# Tuning a nanobody against the toxin RelE

RelE is the toxin of a bacterial toxin–antitoxin pair, also called an addiction module. The site considered here combines helices, strands and loops, with a hydrophobic patch bordered by acidic side chains.

The target sequence: MQTVIETEEYLKDAKRVGLSEQERMSIVEYFARHPDAGDEIQGTGGARKVRFAGKGKGKRGGYRVITFFSGTDIPVFLLNVFAKNERIDLSQAERNELKVILGTLAAAYRRKRAR

The starting nanobody: QVQLVESGGGLVQAGGSLRLSCAASGSISGINSMGWYRQAPGKQRELVAAIGRFGSTDYADSVKGRFTISRDNAKNTVYLQMNSLKPGDTAVYYCNLRRFSGGRTENYWGQGTQVTVSS

Here is the predicted structure of the unmutated complex.
């Protein structure tokens, strides 16, 4: 199982969309076992999007989670969560810029572990 | 919305030093990278140095060993210490912030500060 990090932005999103504590735990456990799950967002160097069904609550459905996976040697990061009716389409320019951001994140964690 | 305020540019003789500063004057959330780019007349803007939120750095080959980027997350400020300056370092230096927030990439630029290295 791989370490999962809920980022500060992800936790803010989780409150906004109304994830229960049980739903948050389920999402963390899922990515601990399936860190590379979901569809890769091409050109970002490891951002992915994954859909989850909602547990009979609100909004008529589930959630979409944006993650960062860059290998088994660093944690998988939960970046954002949205209600399923929200669309997330990144332009090529946006994907290129996200790749720069995620590259610096991965490098920081690898440097910590290499000491 | 984020505004970037640069300072520290100027005229310096070859072999000298300058320290650039760039403060973000808005709220910053999400994962992000800050850095410096430069553009000389007639040339494309090029990366000089970048630093992630947790301190990892990337440098252009032409400045490695001479320039050092650092970051103060509490002040949302990035610094570029430029040592052993050469006439070829003459350019407008731009502060840059990239972040991923709300499922979108945001990219902010400062207005630029002139660095002139005389021989």
């Amino acid at each position: 199982m791989q370490t999962v990090i809920e980022t500060e932005e992800y936790l803010k999103d989780a409150k906004r969309v109304g994830l229960s504590e049980q739903e948050r735990m389920s999402i963390v456990e899922y990515f601990a076992r399936h860190p590379d799950a979901g569809d890769e967002i091409q050109g970002t160097g490891g951002a992915r999007k994954v859909r989850f069904a909602g547990k009979g609550k609100g909004k008529r459905g589930g959630y979409r989670v944006i993650t960062f996976f860059s290998g088994t040697d660093i944690p998988v990061f939960l970046l954002n969560v949205f209600a399923k009716n929200e669309r997330i389409d990144l332009s090529q320019a946006e994907r290129n810029e996200l790749k720069v951001i995620l590259g610096t994140l991965a490098a920081a964690y690898r440097r910590k572990r290499a000491r | 919305q984020v505004q970037l305020v640069e300072s520290g540019g100027g005229l310096v003789q070859a072999g000298g030093s300058l320290r650039l500063s760039c403060a973000a004057s808005g709220s910053i959330s999400g994962i992000n990278s800050m850095g410096w780019y430069r553009q000389a007349p007639g040339k494309q803007r090029e990366l000089v140095a970048a630093i992630g939120r947790f301190g990892s750095t990337d440098y252009a080959d032409s400045v490695k060993g001479r320039f050092t980027i650092s970051r103060d997350n509490a002040k949302n400020t990035v610094y570029l210490q430029m040592n052993s300056l050469k006439p070829g370092d003459t350019a407008v230096y731009y502060c840059n912030l990239r972040r991923f927030s709300g499922g979108r990439t945001e990219n902010y630029w400062g207005q630029g500060t002139q660095v002139t290295v005389s021989s």

Residues are numbered sequentially along each chain, not by an antibody scheme. All structures and effects described here are model-based predictions, untested by experiment.

The starting nanobody touched RelE with all three binding loops, CDR1, CDR2 and CDR3. At each step, a script made substitutions in the baseline, the best design up to that point.

## Step 1: N107→E

N107, in the binder's CDR3, lay against RelE's E97 and hydrogen-bonded to it. With N107→E, predicted binding was greatly diminished, and the baseline stayed.

The variant could not be placed reliably on the target. Glutamate probably hurt by replacing a hydrogen-bond donor with a negative charge beside another acid.

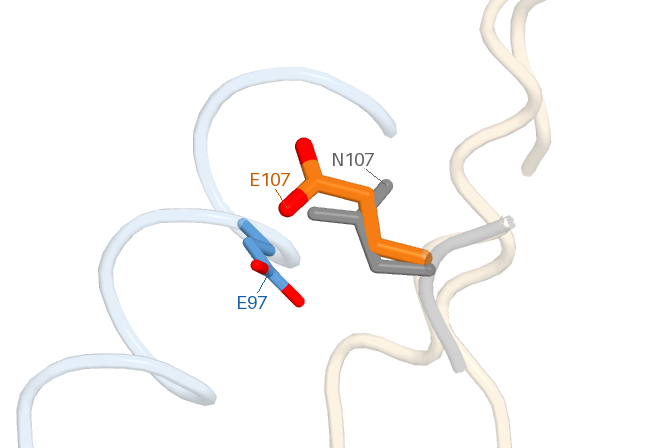
N107→E beside RelE's E97, with the old side chain in gray, the new one in orange and target residues in blue. Here and below, any dashes link polar atoms that lie close in one sampled model; the discussion ignores those that don't recur across predictions.

## Step 2: N32→R + R98→L

N32 in CDR1 grazed RelE's I101 and T104, while R98 in CDR3 rested on the target's E97, V100 and I101. The pair rendered the binder far less potent in the prediction and was dropped.

No dependable bound structure emerged, and this step alone could not show which substitution was responsible.

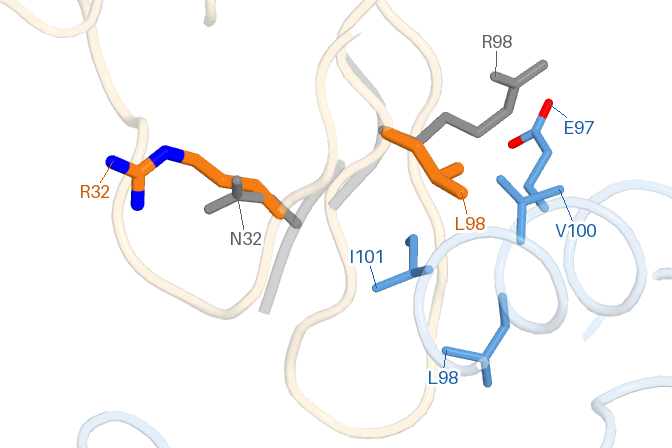
R98→L + N32→R, with RelE's E97, L98, V100 and I101.

## Step 3: G102→V

G102 in CDR3 hydrogen-bonded through its backbone to RelE's E9. G102→V was predicted to make the nanobody bind much worse, so glycine stayed.

The new contacts were uncertain. Glycine allows backbone shapes that branched valine resists, and the loop may need one of them.

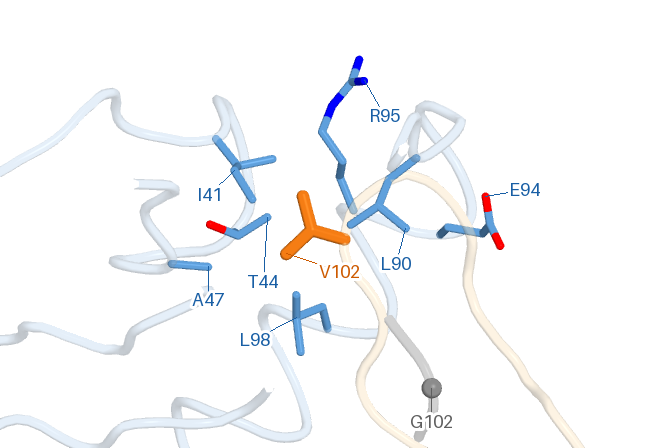
G102→V, with target residues including L90, E94, R95 and L98.

## Step 4: F100→V

F100 in CDR3 nestled against RelE's hydrophobic I66, L79, L90 and L98. The F100→V variant was expected to bind far more weakly than the baseline and was discarded.

Its position on RelE was unresolved. Valine is also hydrophobic, but it was probably too short to span the surface the ring had covered.

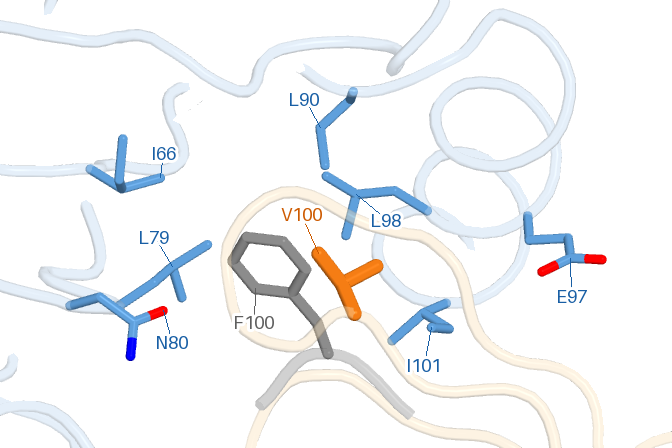
F100→V, with target residues including I66, L79, L90 and L98.

## Step 5: S56→E + F100→L

S56 in CDR2 hydrogen-bonded to the backbone of RelE's T104 and touched its A107 and A108, while the binder's F100 occupied the hydrophobic patch. With both substitutions, computed binding fell sharply, and neither was kept.

The model gave no trustworthy arrangement. Leucine may have underfilled the patch, glutamate may have crowded the target helix, or both.

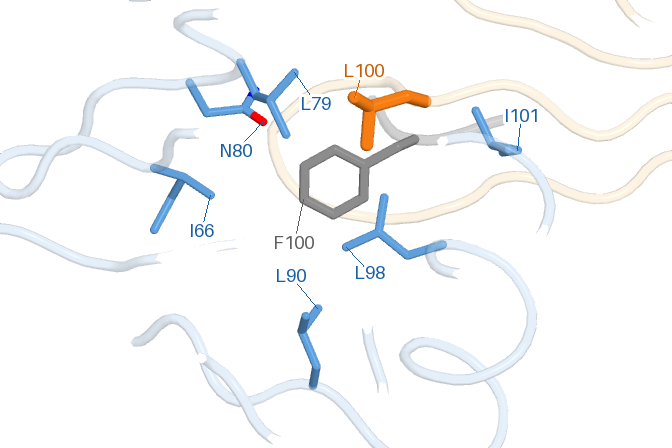
F100→L, with target residues including I66, L79, L90 and L98.

## Step 6: T105→I

T105 in CDR3 sat against RelE's E94 and E97, hydrogen-bonding to the backbone of E94. T105→I lowered the binder's predicted potency, and threonine remained.

The variant's contacts could not be established. Isoleucine keeps threonine's branching but lacks its hydroxyl, which plausibly suited this polar edge.

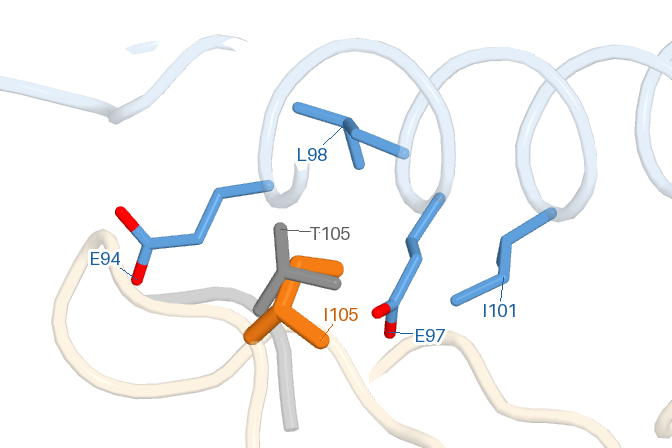
T105→I, with RelE's E94, E97, L98 and I101.

## Step 7: N32→V

The binder's N32, only lightly in contact with RelE's I101 and T104, was now changed alone. Valine made modelled binding much worse and was rejected.

There was no reliable complex, and such slight original contacts do not explain the loss. Asparagine may support the shape of CDR1, which would also fit step 2.

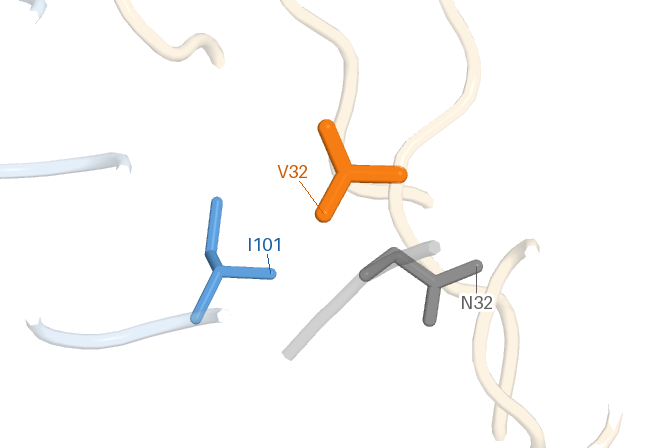
N32→V, with RelE's I101.

## Step 8: S101→G

S101 in CDR3 formed a hydrogen bond with RelE's E9. The S101→G variant was predicted to bind far more weakly, leaving the baseline unchanged.

Its placement was uncertain. Removing the side chain altogether may have both cost contact with the target and made the loop too flexible.

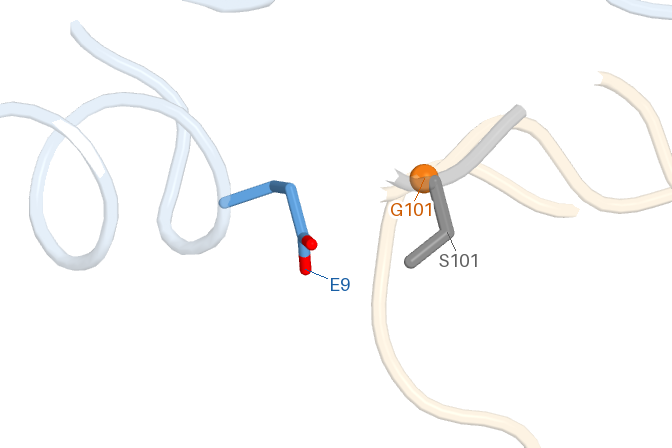
S101→G, with RelE's E9.

## Step 9: F100→Q + R104→V

In CDR3, F100 covered the hydrophobic patch, while R104 made a salt bridge to RelE's E94 and a hydrogen bond to the backbone of its D89. With this pair, predicted binding was severely reduced, and both were discarded.

No clear binding geometry emerged. The pair offered a polar group to a greasy surface and a greasy group to a charged one, and either mismatch could have been responsible.

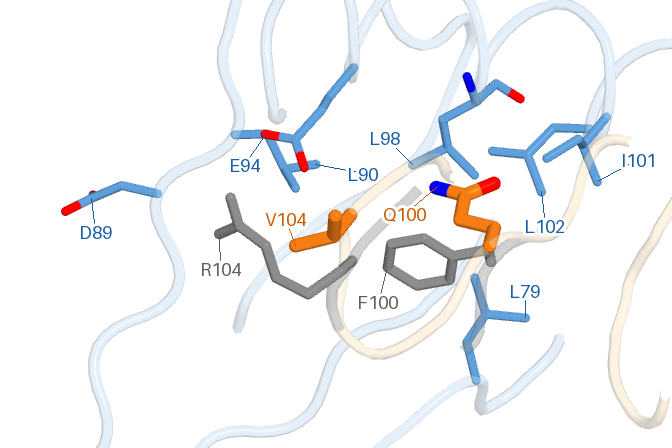
F100→Q + R104→V, with target residues including L79, D89, L90, E94 and L98.

## Step 10: G30→A + R104→N

G30 in CDR1 brushed RelE's E9, and the binder's R104 still engaged the target's D89 and E94. These substitutions left the binder far less potent in the model and were not retained.

The new interface was unresolved. Short, neutral asparagine cannot form arginine's salt bridge, a likely cost, although alanine could also have disturbed CDR1.

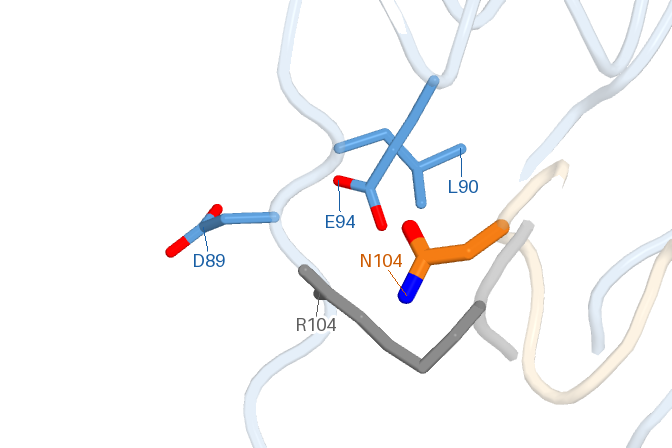
R104→N, with RelE's D89, L90 and E94.

## Step 11: S33→T + S101→R

S33 in CDR1 skimmed RelE's V100, I101 and T104, while S101 in CDR3 hydrogen-bonded to the target's E9. The pair was predicted to make the nanobody bind better, and it became the baseline.

T33 pressed against RelE's T104 and hydrogen-bonded to it. R101 lay against the target's E9, though the hydrogen bonds from binder positions 101 and 102 were gone. A closer fit from threonine or arginine's positive charge near an acid could explain the gain. Unlike glycine in step 8, arginine also preserved a side chain there.

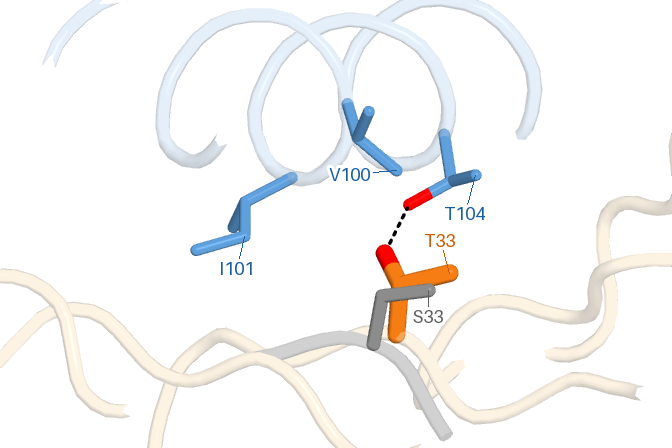
S33→T, with RelE's V100, I101 and T104.

## Step 12: G52→Y + R53→Q

In this baseline, CDR2's G52 and R53 made only glancing contact with RelE's T104 and E8, respectively. The variant was expected to bind about as well as the baseline and was not adopted.

Y52 rested on the target's T104 and A108, and Q53 on its L105. The binder's F54 reached RelE's F77, and its D58 formed a salt bridge with RelE's R111. However, the binder's T33 and S56 lost their hydrogen bonds to the target's T104, and S56 lost contact with A107. Gains and losses apparently cancelled.

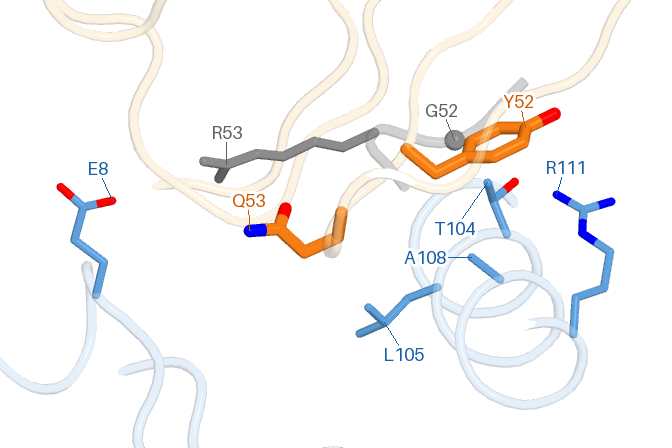
G52→Y + R53→Q, with RelE's E8, T104, L105, A108 and R111.

## Step 13: G102→T

By now, G102 in CDR3 only brushed RelE's E9, N80 and F82. With G102→T, modelled binding was greatly diminished, so glycine was retained.

The variant had no dependable placement. The backbone hydrogen bond had already gone, so this result and step 3 together suggest a need for glycine's small size or backbone freedom.

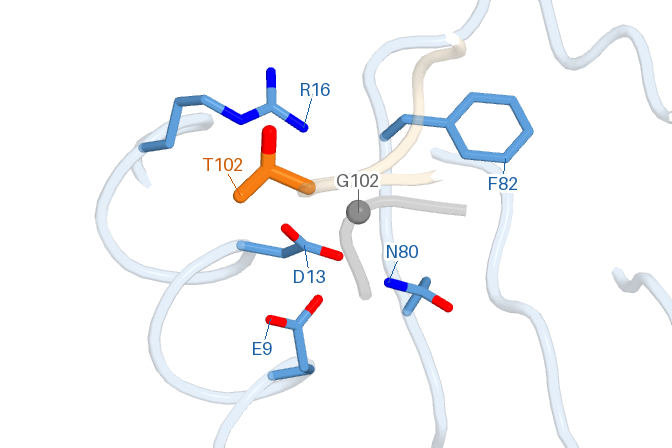
G102→T, with RelE's E9, D13, R16, N80 and F82.

## Step 14: S56→G

S56 in CDR2 still hydrogen-bonded to the backbone of RelE's T104 and leaned on its A107 and A108. S56→G rendered the binder far more potent in the prediction and was carried forward.

Glycine scarcely touched those three residues, so the contacts do not explain the gain. It may have relieved strain in the loop or crowding against the helix, outweighing the lost bond.

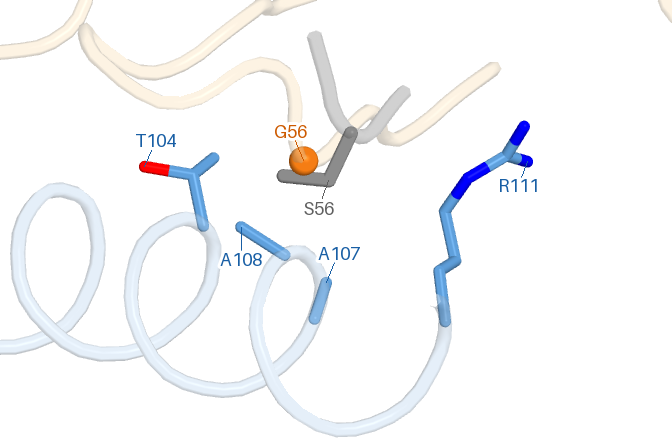
S56→G, with RelE's T104, A107, A108 and R111.

## Step 15: S29→K + R98→L

S29 in CDR1 hydrogen-bonded to RelE's E9, and R98 in CDR3 lay across the target's E97, V100 and I101. Together the substitutions improved computed binding, and both entered the baseline.

K29 made no lasting target contact, while the binder's L98 kept arginine's partners. RelE's I101 now met the binder's T33 instead of its I31. Leucine plausibly suited this largely hydrophobic spot, although its contribution was not isolated. Its presence in an improved design points toward N32→R as the problem in step 2.

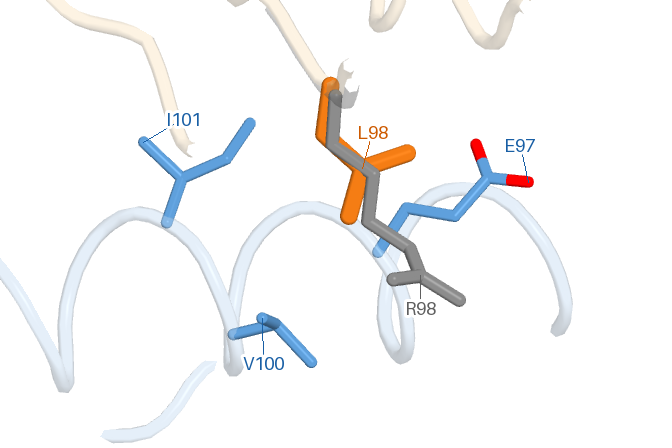
R98→L, with RelE's E97, V100 and I101.

## Step 16: F54→W

F54 in CDR2 rested on RelE's L105. The F54→W variant was predicted to bind on par with the baseline, which kept phenylalanine.

Tryptophan met the same leucine and gained no partner, suggesting that the smaller ring already covered the useful surface.

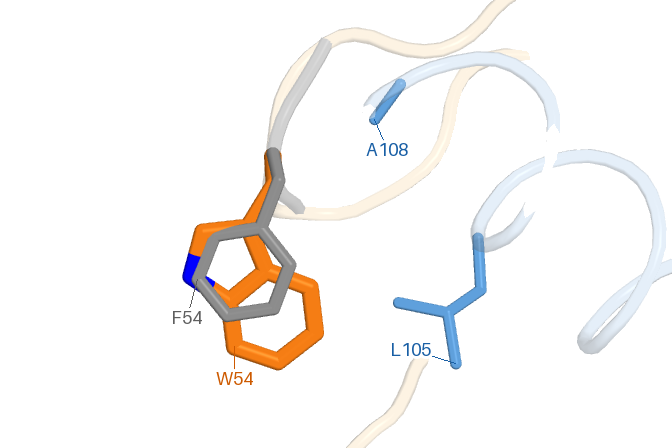
F54→W, with RelE's L105 and A108.

## Step 17: G52→Y + G56→Y

Both CDR2 glycines lightly touched RelE's T104, and G56 also grazed its A107 and A108. With two tyrosines, predicted binding dropped steeply, and the baseline stood.

Y52 contacted the target's T104 and L105, and Y56 its A107, A108 and R111. The binder's I31 regained RelE's I101, but T33 lost its packing against I101 and T104, and F54 left L105. The rings probably displaced useful neighbors. Since Y52 was tolerated in step 12, suspicion falls on Y56 or the combined bulk.

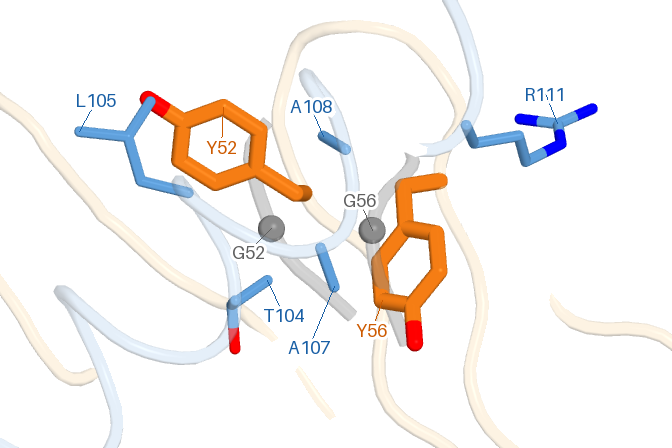
G56→Y + G52→Y, with RelE's T104, L105, A107, A108 and R111.

## The resulting design

The best design came from step 15 and carried S29→K + S33→T + S56→G + R98→L + S101→R. It was predicted to bind far better than the starting nanobody, with a confidently modelled interface.

Its sequence: QVQLVESGGGLVQAGGSLRLSCAASGSIKGINTMGWYRQAPGKQRELVAAIGRFGGTDYADSVKGRFTISRDNAKNTVYLQMNSLKPGDTAVYYCNLLRFRGGRTENYWGQGTQVTVSS

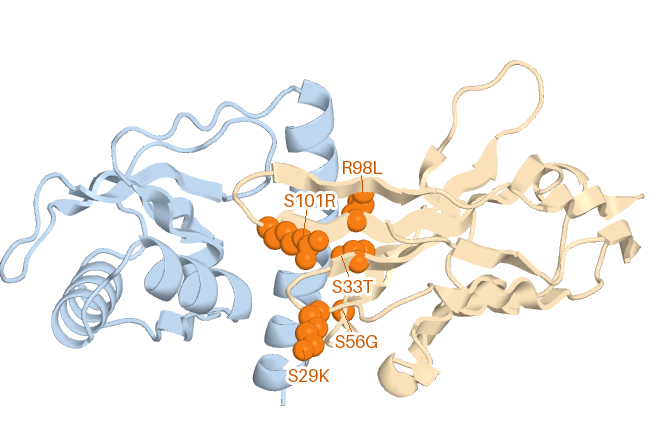
The final complex, with RelE in pale blue, the nanobody in pale orange and side chains that differ from the start as orange spheres.

## What RelE wants from a binder

The predictions favor a hydrophobic center: the binder's aromatic F100 on RelE's L79 and L98, its own L98 against the target's V100 and I101, and F54 on the target's L105, where a larger ring added nothing.

Around that center, they favor positive charges and hydrogen-bond donors. The binder's R53, R101 and R104 met RelE's E8, E9 and E94, respectively. Its T105 and N107 hydrogen-bonded to the target's E97, and its T33 to the target's T104.

They also favor glycine at binder positions 56 and 102 and asparagine at 32, despite little direct contact. They argue against an acid at 107, isoleucine at 105, glycine at 101, a small side chain at 100, branched residues at 102, and bulky rings at both 52 and 56.